The target is a plasmid stabilization system protein from Sulfurimonas.

Target sequence: MRIVRSKKYTTSLQEIMKFISFDSKNRALGFRNQLDKQISNIVNMPYKCRKSIYFDDEDIRDLIYKGYTIVYKVDEEKSTITIAGIKKYKAEL

Starting nanobody, numbered sequentially along the chain: QVQLVESGGGLVQAGGSLRLSCAASGRTSGIIVAGWFRQAPGKERESVAAILLSLDIIHYADSVKGRFTISRDNSKNTVYLQMNSLKPEDTAVYYCAALTADDDSDDDDEYYWGQGTQVTVSS

Computed backbone of the complex, before any changes:
């Protein structure tokens, strides 16, 4: 499976990095590097992360990282995982 | 271009409170991060608090957590810093800062700064 990052995700990541850089550029780079590792590991177990609380779809999952929610969709027919966006973490209710 | 104007500084006794305001004008729709820095005499400028406006995510320096609160009023293009339980160590010039979105320029060039407001906490 291959990972595709949406423009919505990339734009939100840039904003989050600028926010972290307000305090420390080193922490911003560390945040991105660690997040990229978490995302790359999704292909190992695509359904390990919880079902998204934002969508009623078993193929849409939420990766939780450092107070953020990364929403992604698994497309088994195309062997593709699309990283759809980033949101503020919200506990499942 | 964005202009930032701070207000609310002054002299206060230890244990007291002050509320700083930062009013933004100009092309404010592009602001993505707003916050506060401070600089005490003989020290480097340090971040105090910041807010990522799109996600409403807030960060505080460890030295002010639980005492200071950053907030905003979008209708007034204004960011506030409520400073409670003030200590002499909080004495500094406080600066409002803002970052704007820019796809093609250096991030360091995107910072806008206010003129600063003096906060003095007497023992």
């Amino acid at each position: 499976m291959r990972i595709v990052r949406s423009k919505k995700y990339t734009t939100s990541l840039q904003e989050i990095m600028k926010f972290i850089s307000f305090d420390s550029k080193n922490r911003a780079l560390g945040f991105r590097n660690q997040l990229d590792k978490q995302i790359s590991n999704i292909v190992n177990m695509p359904y390990k992360c919880r079902k998204s609380i934002y969508f009623d779809d078993e193929d849409i999952r939420d990766l939780i990282y450092k107070g953020y929610t990364i929403v992604y969709k698994v497309d088994e027919e195309k062997s593709t995982i699309t990283i759809a966006g980033i949101k503020k973490y919200k506990a499942e209710l | 271009q964005v202009q930032l104007v701070e207000s609310g500084g002054g002299l206060v006794q230890a244990g007291g409170s002050l509320r700083l305001s930062c009013a933004a004008s100009g092309r404010t729709s592009g602001i993505i991060v707003a916050g506060w820095f401070r600089q005490a005499p003989g020290k480097e400028r340090e971040s105090v608090a910041a807010i990522l406006l799109s996600l409403d995510i807030i960060h505080y320096a460890d030295s002010v957590k639980g005492r200071f609160t950053i907030s905003r009023d979008n209708s007034k293009n204004t960011v506030y810093l409520q400073m409670n339980s003030l200590k002499p160590e909080d004495t500094a010039v406080y600066y409002c800062a803002a970052l704007t979105a820019d796809d093609d320029s250096d991030d360091d060039d995107e910072y806008y700064w206010g003129q600063g407001t003096q906060v003095t906490v007497s023992s």

All structures and binding effects described here are model predictions, and experiments might show otherwise.

## Mutant 1

The nanobody received S to N at position 54 in CDR2 and Y to W at position 111 in CDR3. S54 had hydrogen-bonded to target E15, and Y111 had rested on target F22. Predicted affinity fell, and the starting sequence remained the working design. No reliable complex emerged, so neither enlarged side chain could be singled out.

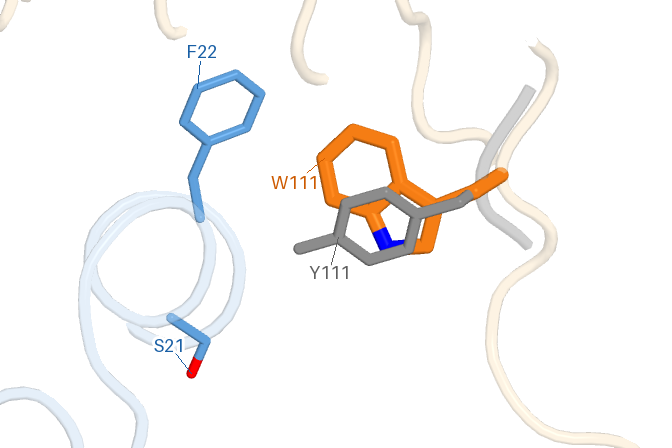
Y to W at position 111 near target S21 and F22, with the old side chain gray, the new one orange and target residues blue. These views use one predicted model apiece and draw its polar contacts as dashes; a bond that most other predictions lack is treated as absent in the text.

## Mutant 2

V to W at position 33 in CDR1 was paired with L to M at position 52 in CDR2. V33 had touched target F19 and F22, and L52 target E15, I16 and F19. Predicted binding was much weaker, and the pair was dropped. The binding orientation was uncertain, though tryptophan may have been too large to sit against the target phenylalanines.

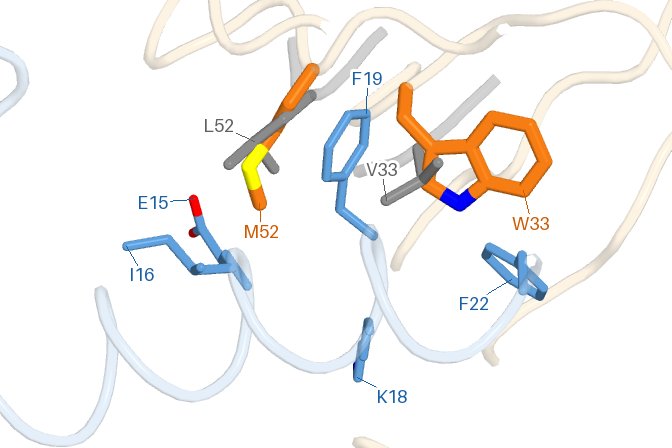
V to W at position 33 and L to M at position 52, with target E15, I16, K18, F19 and F22.

## Mutant 3

L to F at position 52 alone replaced the leucine lying against target E15, I16 and F19. It was predicted to impair binding severely and was rejected. Although no dependable pose resulted, the loss suggested that this patch of target helix required leucine's shape as well as its hydrophobicity.

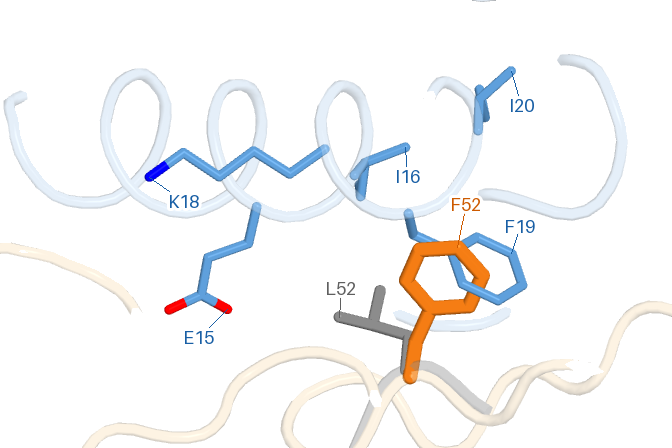
L to F at position 52, overlaid on the earlier design's pose beside target E15, I16, K18, F19 and I20.

## Mutant 4

D to Q at position 107 removed a CDR3 charge that had no consistent partner on the target. Predicted affinity was essentially unchanged, and the working design stood. Q107 also made no lasting contact, which probably explained the indifference.

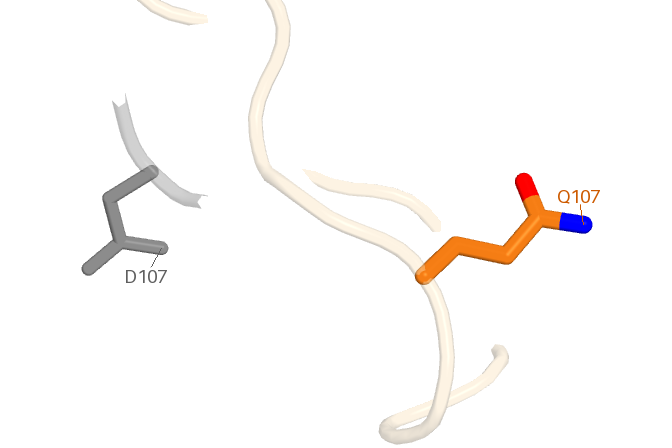
D to Q at position 107, with the old binder overlaid on the new pose and no target residue near enough to draw.

## Mutant 5

I to V at position 57 shortened a CDR2 side chain that had met target F19, Y68 and K88. Predicted affinity rose sharply, and this mutant became the working design. V57 touched the same residues, so the contacts did not explain the gain. Losing a methylene group may have eased crowding between the target's helix and strands.

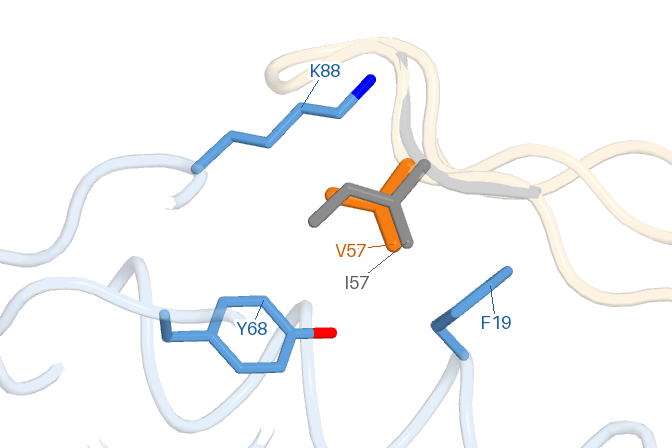
I to V at position 57, with target F19, Y68 and K88.

## Mutant 6

This mutant combined V to S at position 33, S to R at position 54 and D to E at position 56. V33 had contacted target F19 and F22, S54 had hydrogen-bonded to target E15, and D56 had made a backbone hydrogen bond with target K88. The combination came out far behind in the prediction and was discarded.

R54 formed a salt bridge with target E15 and a hydrogen bond with target S12, and E56 kept the backbone bond. However, S33 lost target F19, and binder A50, L55 and H59 each gave up a contact. The new polar interactions may have been too little compensation for looser hydrophobic packing.

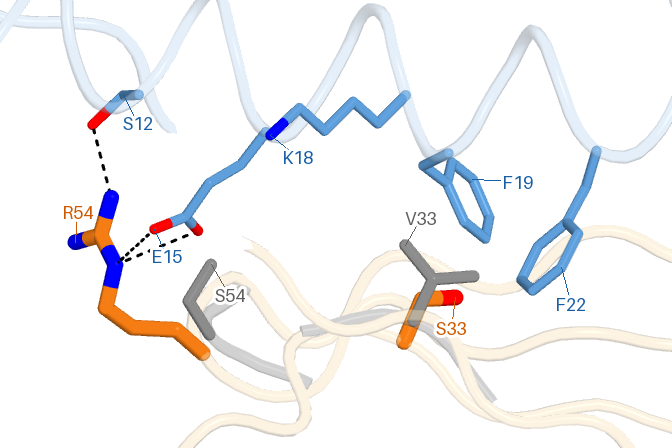
V to S at position 33 and S to R at position 54, with target S12, E15, K18, F19 and F22.

## Mutant 7

The substitutions were I to V at position 32, L to M at position 55 and D to G at position 56. In the working design, I32 had touched target E15 and K18, L55 had touched target I16 and Y68, and D56 had bonded through the backbone to target K88. Together they were predicted to strengthen binding, and all were carried forward.

M55 extended its contacts to target I86, whereas V32 kept only E15 and G56 merely grazed K88. Binder V33 gained target K18, and V57 lost target Y68. Methionine's longer reach toward the strand was a plausible benefit, but no substitution was tested alone.

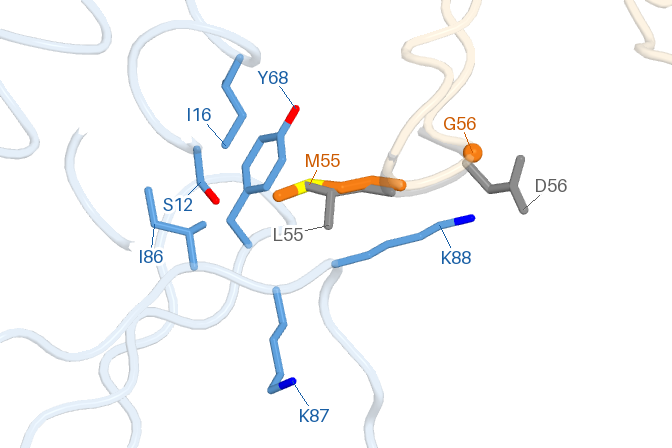
L to M at position 55 and D to G at position 56, with target S12, I16, Y68, I86, K87 and K88.

## Mutant 8

A to M at position 34 accompanied D to F at position 109. A34 had only brushed target F22, and D109 had lacked a regular contact. Predicted binding was stronger, making this the working design.

M34 remained marginal to the interface, but F109 settled against target M17, K18 and S21. Binder M55 added target K87, H59 gained a hydrogen bond to target D23, and S47 moved its hydrogen bond from D23 to the backbone of target F22. The ring's cover of methionine and the aliphatic part of lysine probably helped, although a contribution from M34 could not be excluded.

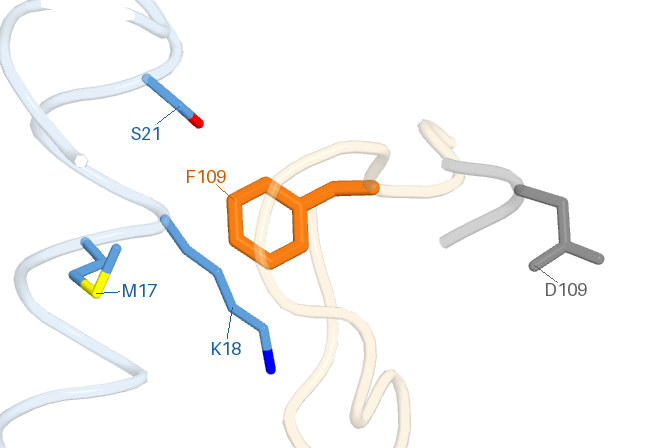
D to F at position 109 beside target M17, K18 and S21, with the old binder overlaid on the new pose.

## Mutant 9

V to Y at position 33 and A to M at position 97 enlarged two binder residues that had contacted target F22, with V33 also meeting K18 and F19. Predicted affinity fell steeply, and neither was retained. The complex could not be placed reliably. Crowding around the target's aromatic rings was a possible cause.

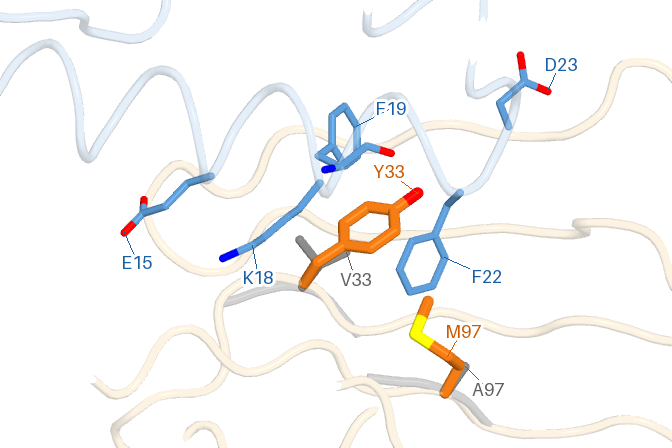
V to Y at position 33 and A to M at position 97, overlaid on the earlier design's pose with target E15, K18, F19, F22 and D23.

## Mutant 10

Here G to R at position 56 was joined by A to P at position 97. G56 had been at the fringe of target K88, and A97 against target F22. The mutant came out behind in the prediction and was set aside.

Both new residues kept those contacts, but binder M55 lost target I86, H59 lost its hydrogen bond, and S47 returned to target D23. Proline may have distorted the base of CDR3, or arginine may have been unfavorable near the target lysine.

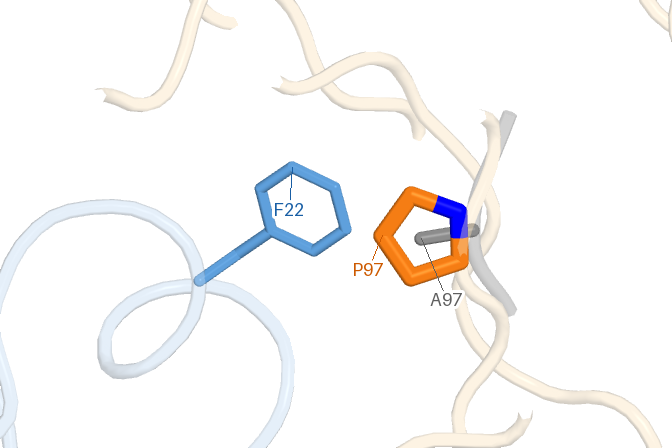
A to P at position 97, with target F22.

## Mutant 11

L to M at position 52 was combined with S to E at position 54. L52 had lain against target E15, I16 and F19, and S54 had hydrogen-bonded to that same glutamate. The pair was predicted to weaken binding greatly and was not adopted.

M52 kept leucine's partners, while E54 put a negative charge beside target E15 in place of the hydrogen bond. Repulsion was a likely contributor, though methionine's different shape may also have mattered.

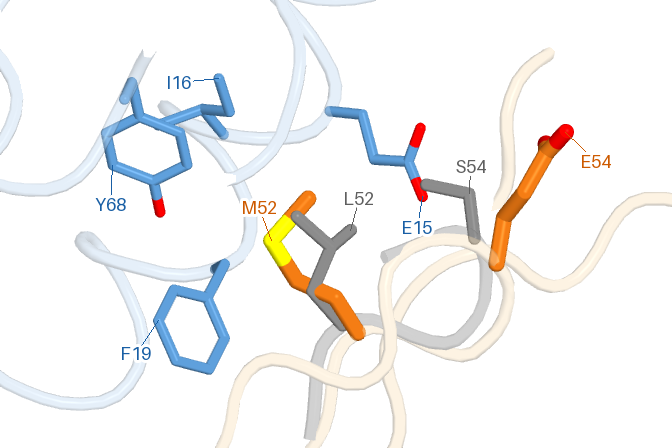
L to M at position 52 and S to E at position 54, with target E15, I16, F19 and Y68.

## Mutant 12

CDR3 received D to G at position 107, F to S at position 109 and Y to L at position 111. By this stage D107 lay against target K25 and L29, while F109 covered target M17, K18 and S21 and Y111 met target F22. Predicted binding was weaker, so the working design was kept.

G107 made no persistent contact, S109 scarcely reached K18, and L111 stayed on F22. Reduced coverage of the target helix probably accounted for part of the loss.

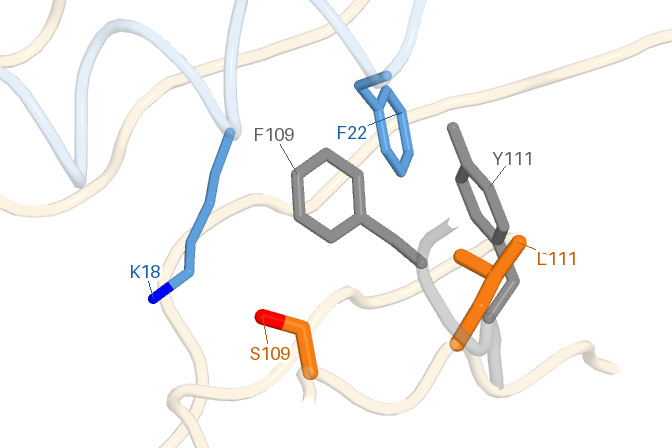
F to S at position 109 and Y to L at position 111 near target K18 and F22, with the old binder overlaid on the new pose.

## Mutant 13

The sole substitution was V to Y at position 32, where valine had touched target E15. It caused a large fall in predicted affinity and was rejected. Y32 contacted target K18 instead, while binder V33 lost K18 and A50 lost target F19. Despite added contacts at binder G56 and V57, the bulky ring appeared to disturb the central packing.

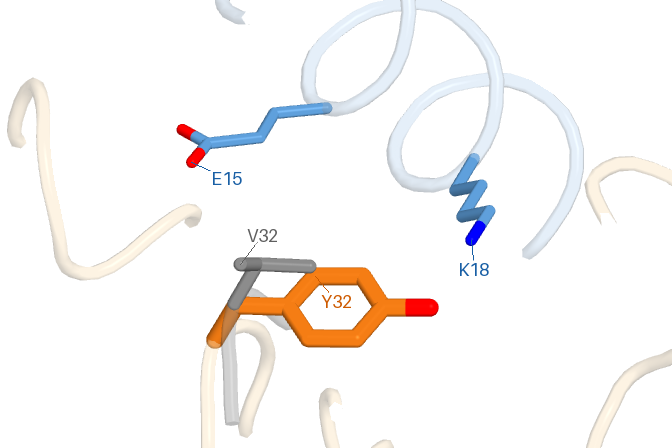
V to Y at position 32, with target E15 and K18.

## Mutant 14

This mutant carried V to I at position 33, F to Q at position 109 and Y to M at position 111. V33 had met target K18, F19 and F22, F109 target M17, K18 and S21, and Y111 target F22. Binding was predicted to be much weaker, and the set was discarded.

I33 and M111 preserved their predecessors' contacts, but Q109 only skimmed K18. Binder V32 lost target E15, and M55 lost target Y68. A poorer fit at position 33 may have compounded the removal of both rings.

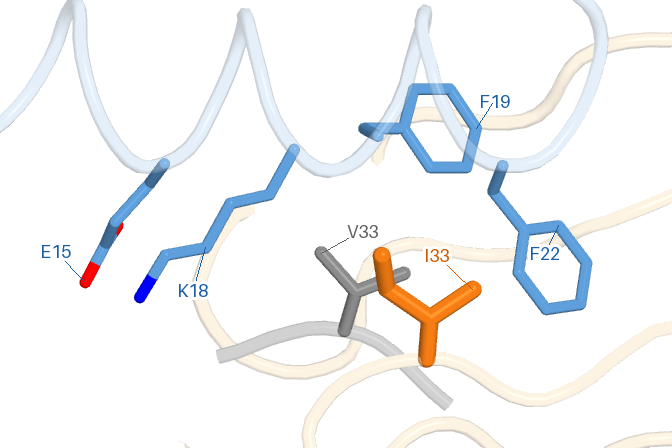
V to I at position 33, with target E15, K18, F19 and F22.

## Mutant 15

S to Y at position 54, I to L at position 58 and D to E at position 107 were introduced together. S54 had hydrogen-bonded to target E15, I58 had grazed target F19, and D107 had touched target K25 and L29. Predicted affinity fell, leaving the working design in place.

L58 and E107 reproduced the earlier contacts, whereas Y54 had only slight contact with E15. The lost hydrogen bond was the most evident candidate for the decline.

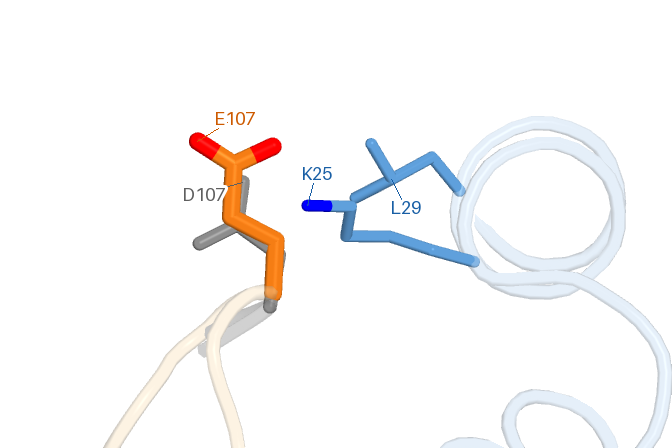
D to E at position 107, with target K25 and L29.

## Mutant 16

V to A at position 33 and L to W at position 52 altered two neighbors of target F19. V33 had also touched target K18 and F22, and L52 target E15 and I16. The prediction put this mutant far behind, and it was dropped. No trustworthy pose was obtained. Alanine may have left a gap, while tryptophan probably fitted poorly in leucine's place.

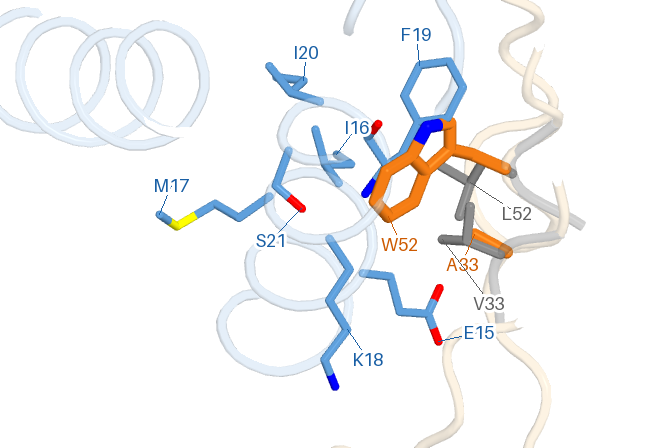
V to A at position 33 and L to W at position 52, overlaid on the earlier design's pose with target E15 through S21.

## Mutant 17

D to A at position 107 trimmed the side chain adjoining target K25 and L29. Predicted binding stayed about level, and aspartate was retained. A107 touched both residues, suggesting that the carboxylate added little despite the nearby lysine.

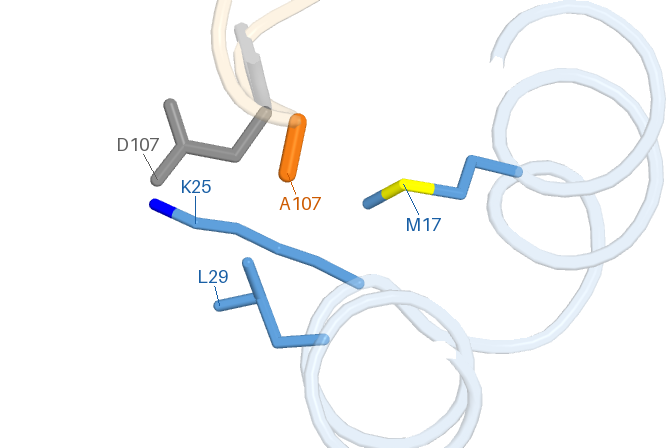
D to A at position 107, with target M17, K25 and L29.

## Mutant 18

A to N at position 101 was added to F to S at position 109 and Y to L at position 111. A101 had made a backbone hydrogen bond with target K18, F109 had covered target M17, K18 and S21, and Y111 had met target F22. These substitutions were predicted to impair binding and were not kept.

N101 lost the bond and only brushed target E15 and K18, S109 had no stable contact, and L111 remained on F22. The loss shared with mutant 12 pointed to the aromatic pair without separating their roles.

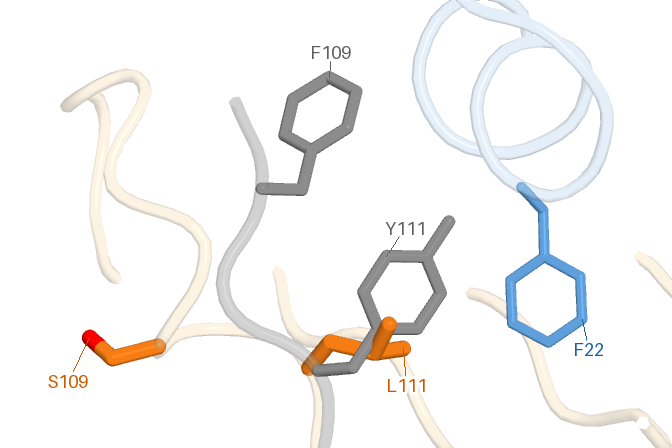
F to S at position 109 and Y to L at position 111 near target F22, with the old binder overlaid on the new pose.

## Mutant 19

The substitutions were S to Y at position 54, A to M at position 97 and D to I at position 106. S54 had hydrogen-bonded to target E15, A97 had touched target F22, and D106 had formed a salt bridge with target R32. Predicted affinity dropped markedly, and the mutant was rejected. With no credible pose, lost polar interactions could not be distinguished from crowding at position 97.

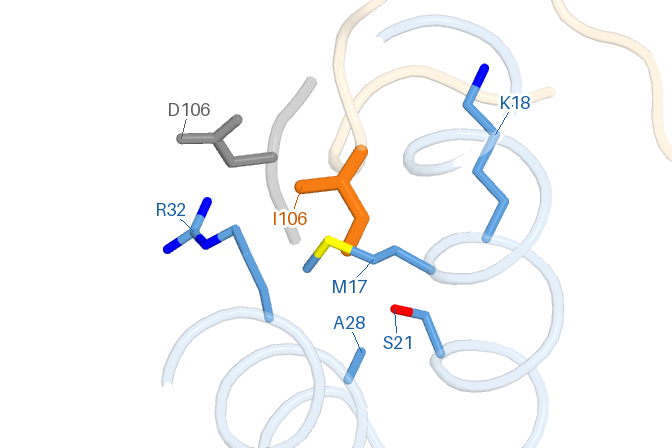
D to I at position 106, with target M17, K18, S21, A28 and R32.

## Overall result

Mutant 8 was the best design, with a confidently modelled interface and much stronger predicted binding than the start. It carried I to V at positions 32 and 57, A to M at position 34, L to M at position 55, D to G at position 56 and D to F at position 109.

Final sequence: QVQLVESGGGLVQAGGSLRLSCAASGRTSGIVVMGWFRQAPGKERESVAAILLSMGVIHYADSVKGRFTISRDNSKNTVYLQMNSLKPEDTAVYYCAALTADDDSDDDFEYYWGQGTQVTVSS

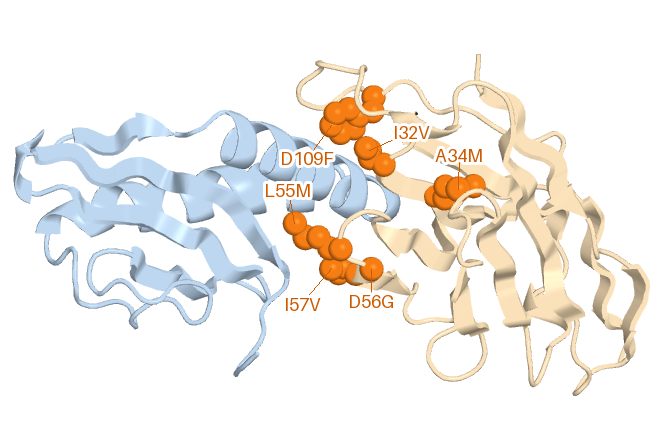
The final complex, with the target pale blue, the binder pale orange and side chains that differ from the start as orange spheres.

The predictions favored close hydrophobic packing around target F19 and F22, supplied by binder V33, A50, L52, V57 and A97 and flanked by F37 and Y111. Single substitutions supported valine over isoleucine at position 57, leucine over phenylalanine at position 52 and valine over tyrosine at position 32. Every replacement of V33, whether larger or smaller, accompanied a large predicted loss, although always alongside other substitutions.

At the edges, the favored design had flexible M55 reaching target I16, Y68, I86 and K87, and aromatic F109 covering target M17, K18 and S21. Its polar anchors included S54 with target E15, H59 with target D23, D106 with target R32, and backbone hydrogen bonds from CDR3 to target K18. Position 107 tolerated glutamine or alanine. The predictions argued against extra bulk at positions 32, 33, 52 and 97, against replacing the small S54, notably with an acid facing target E15, and against removing the rings at positions 109 and 111 together.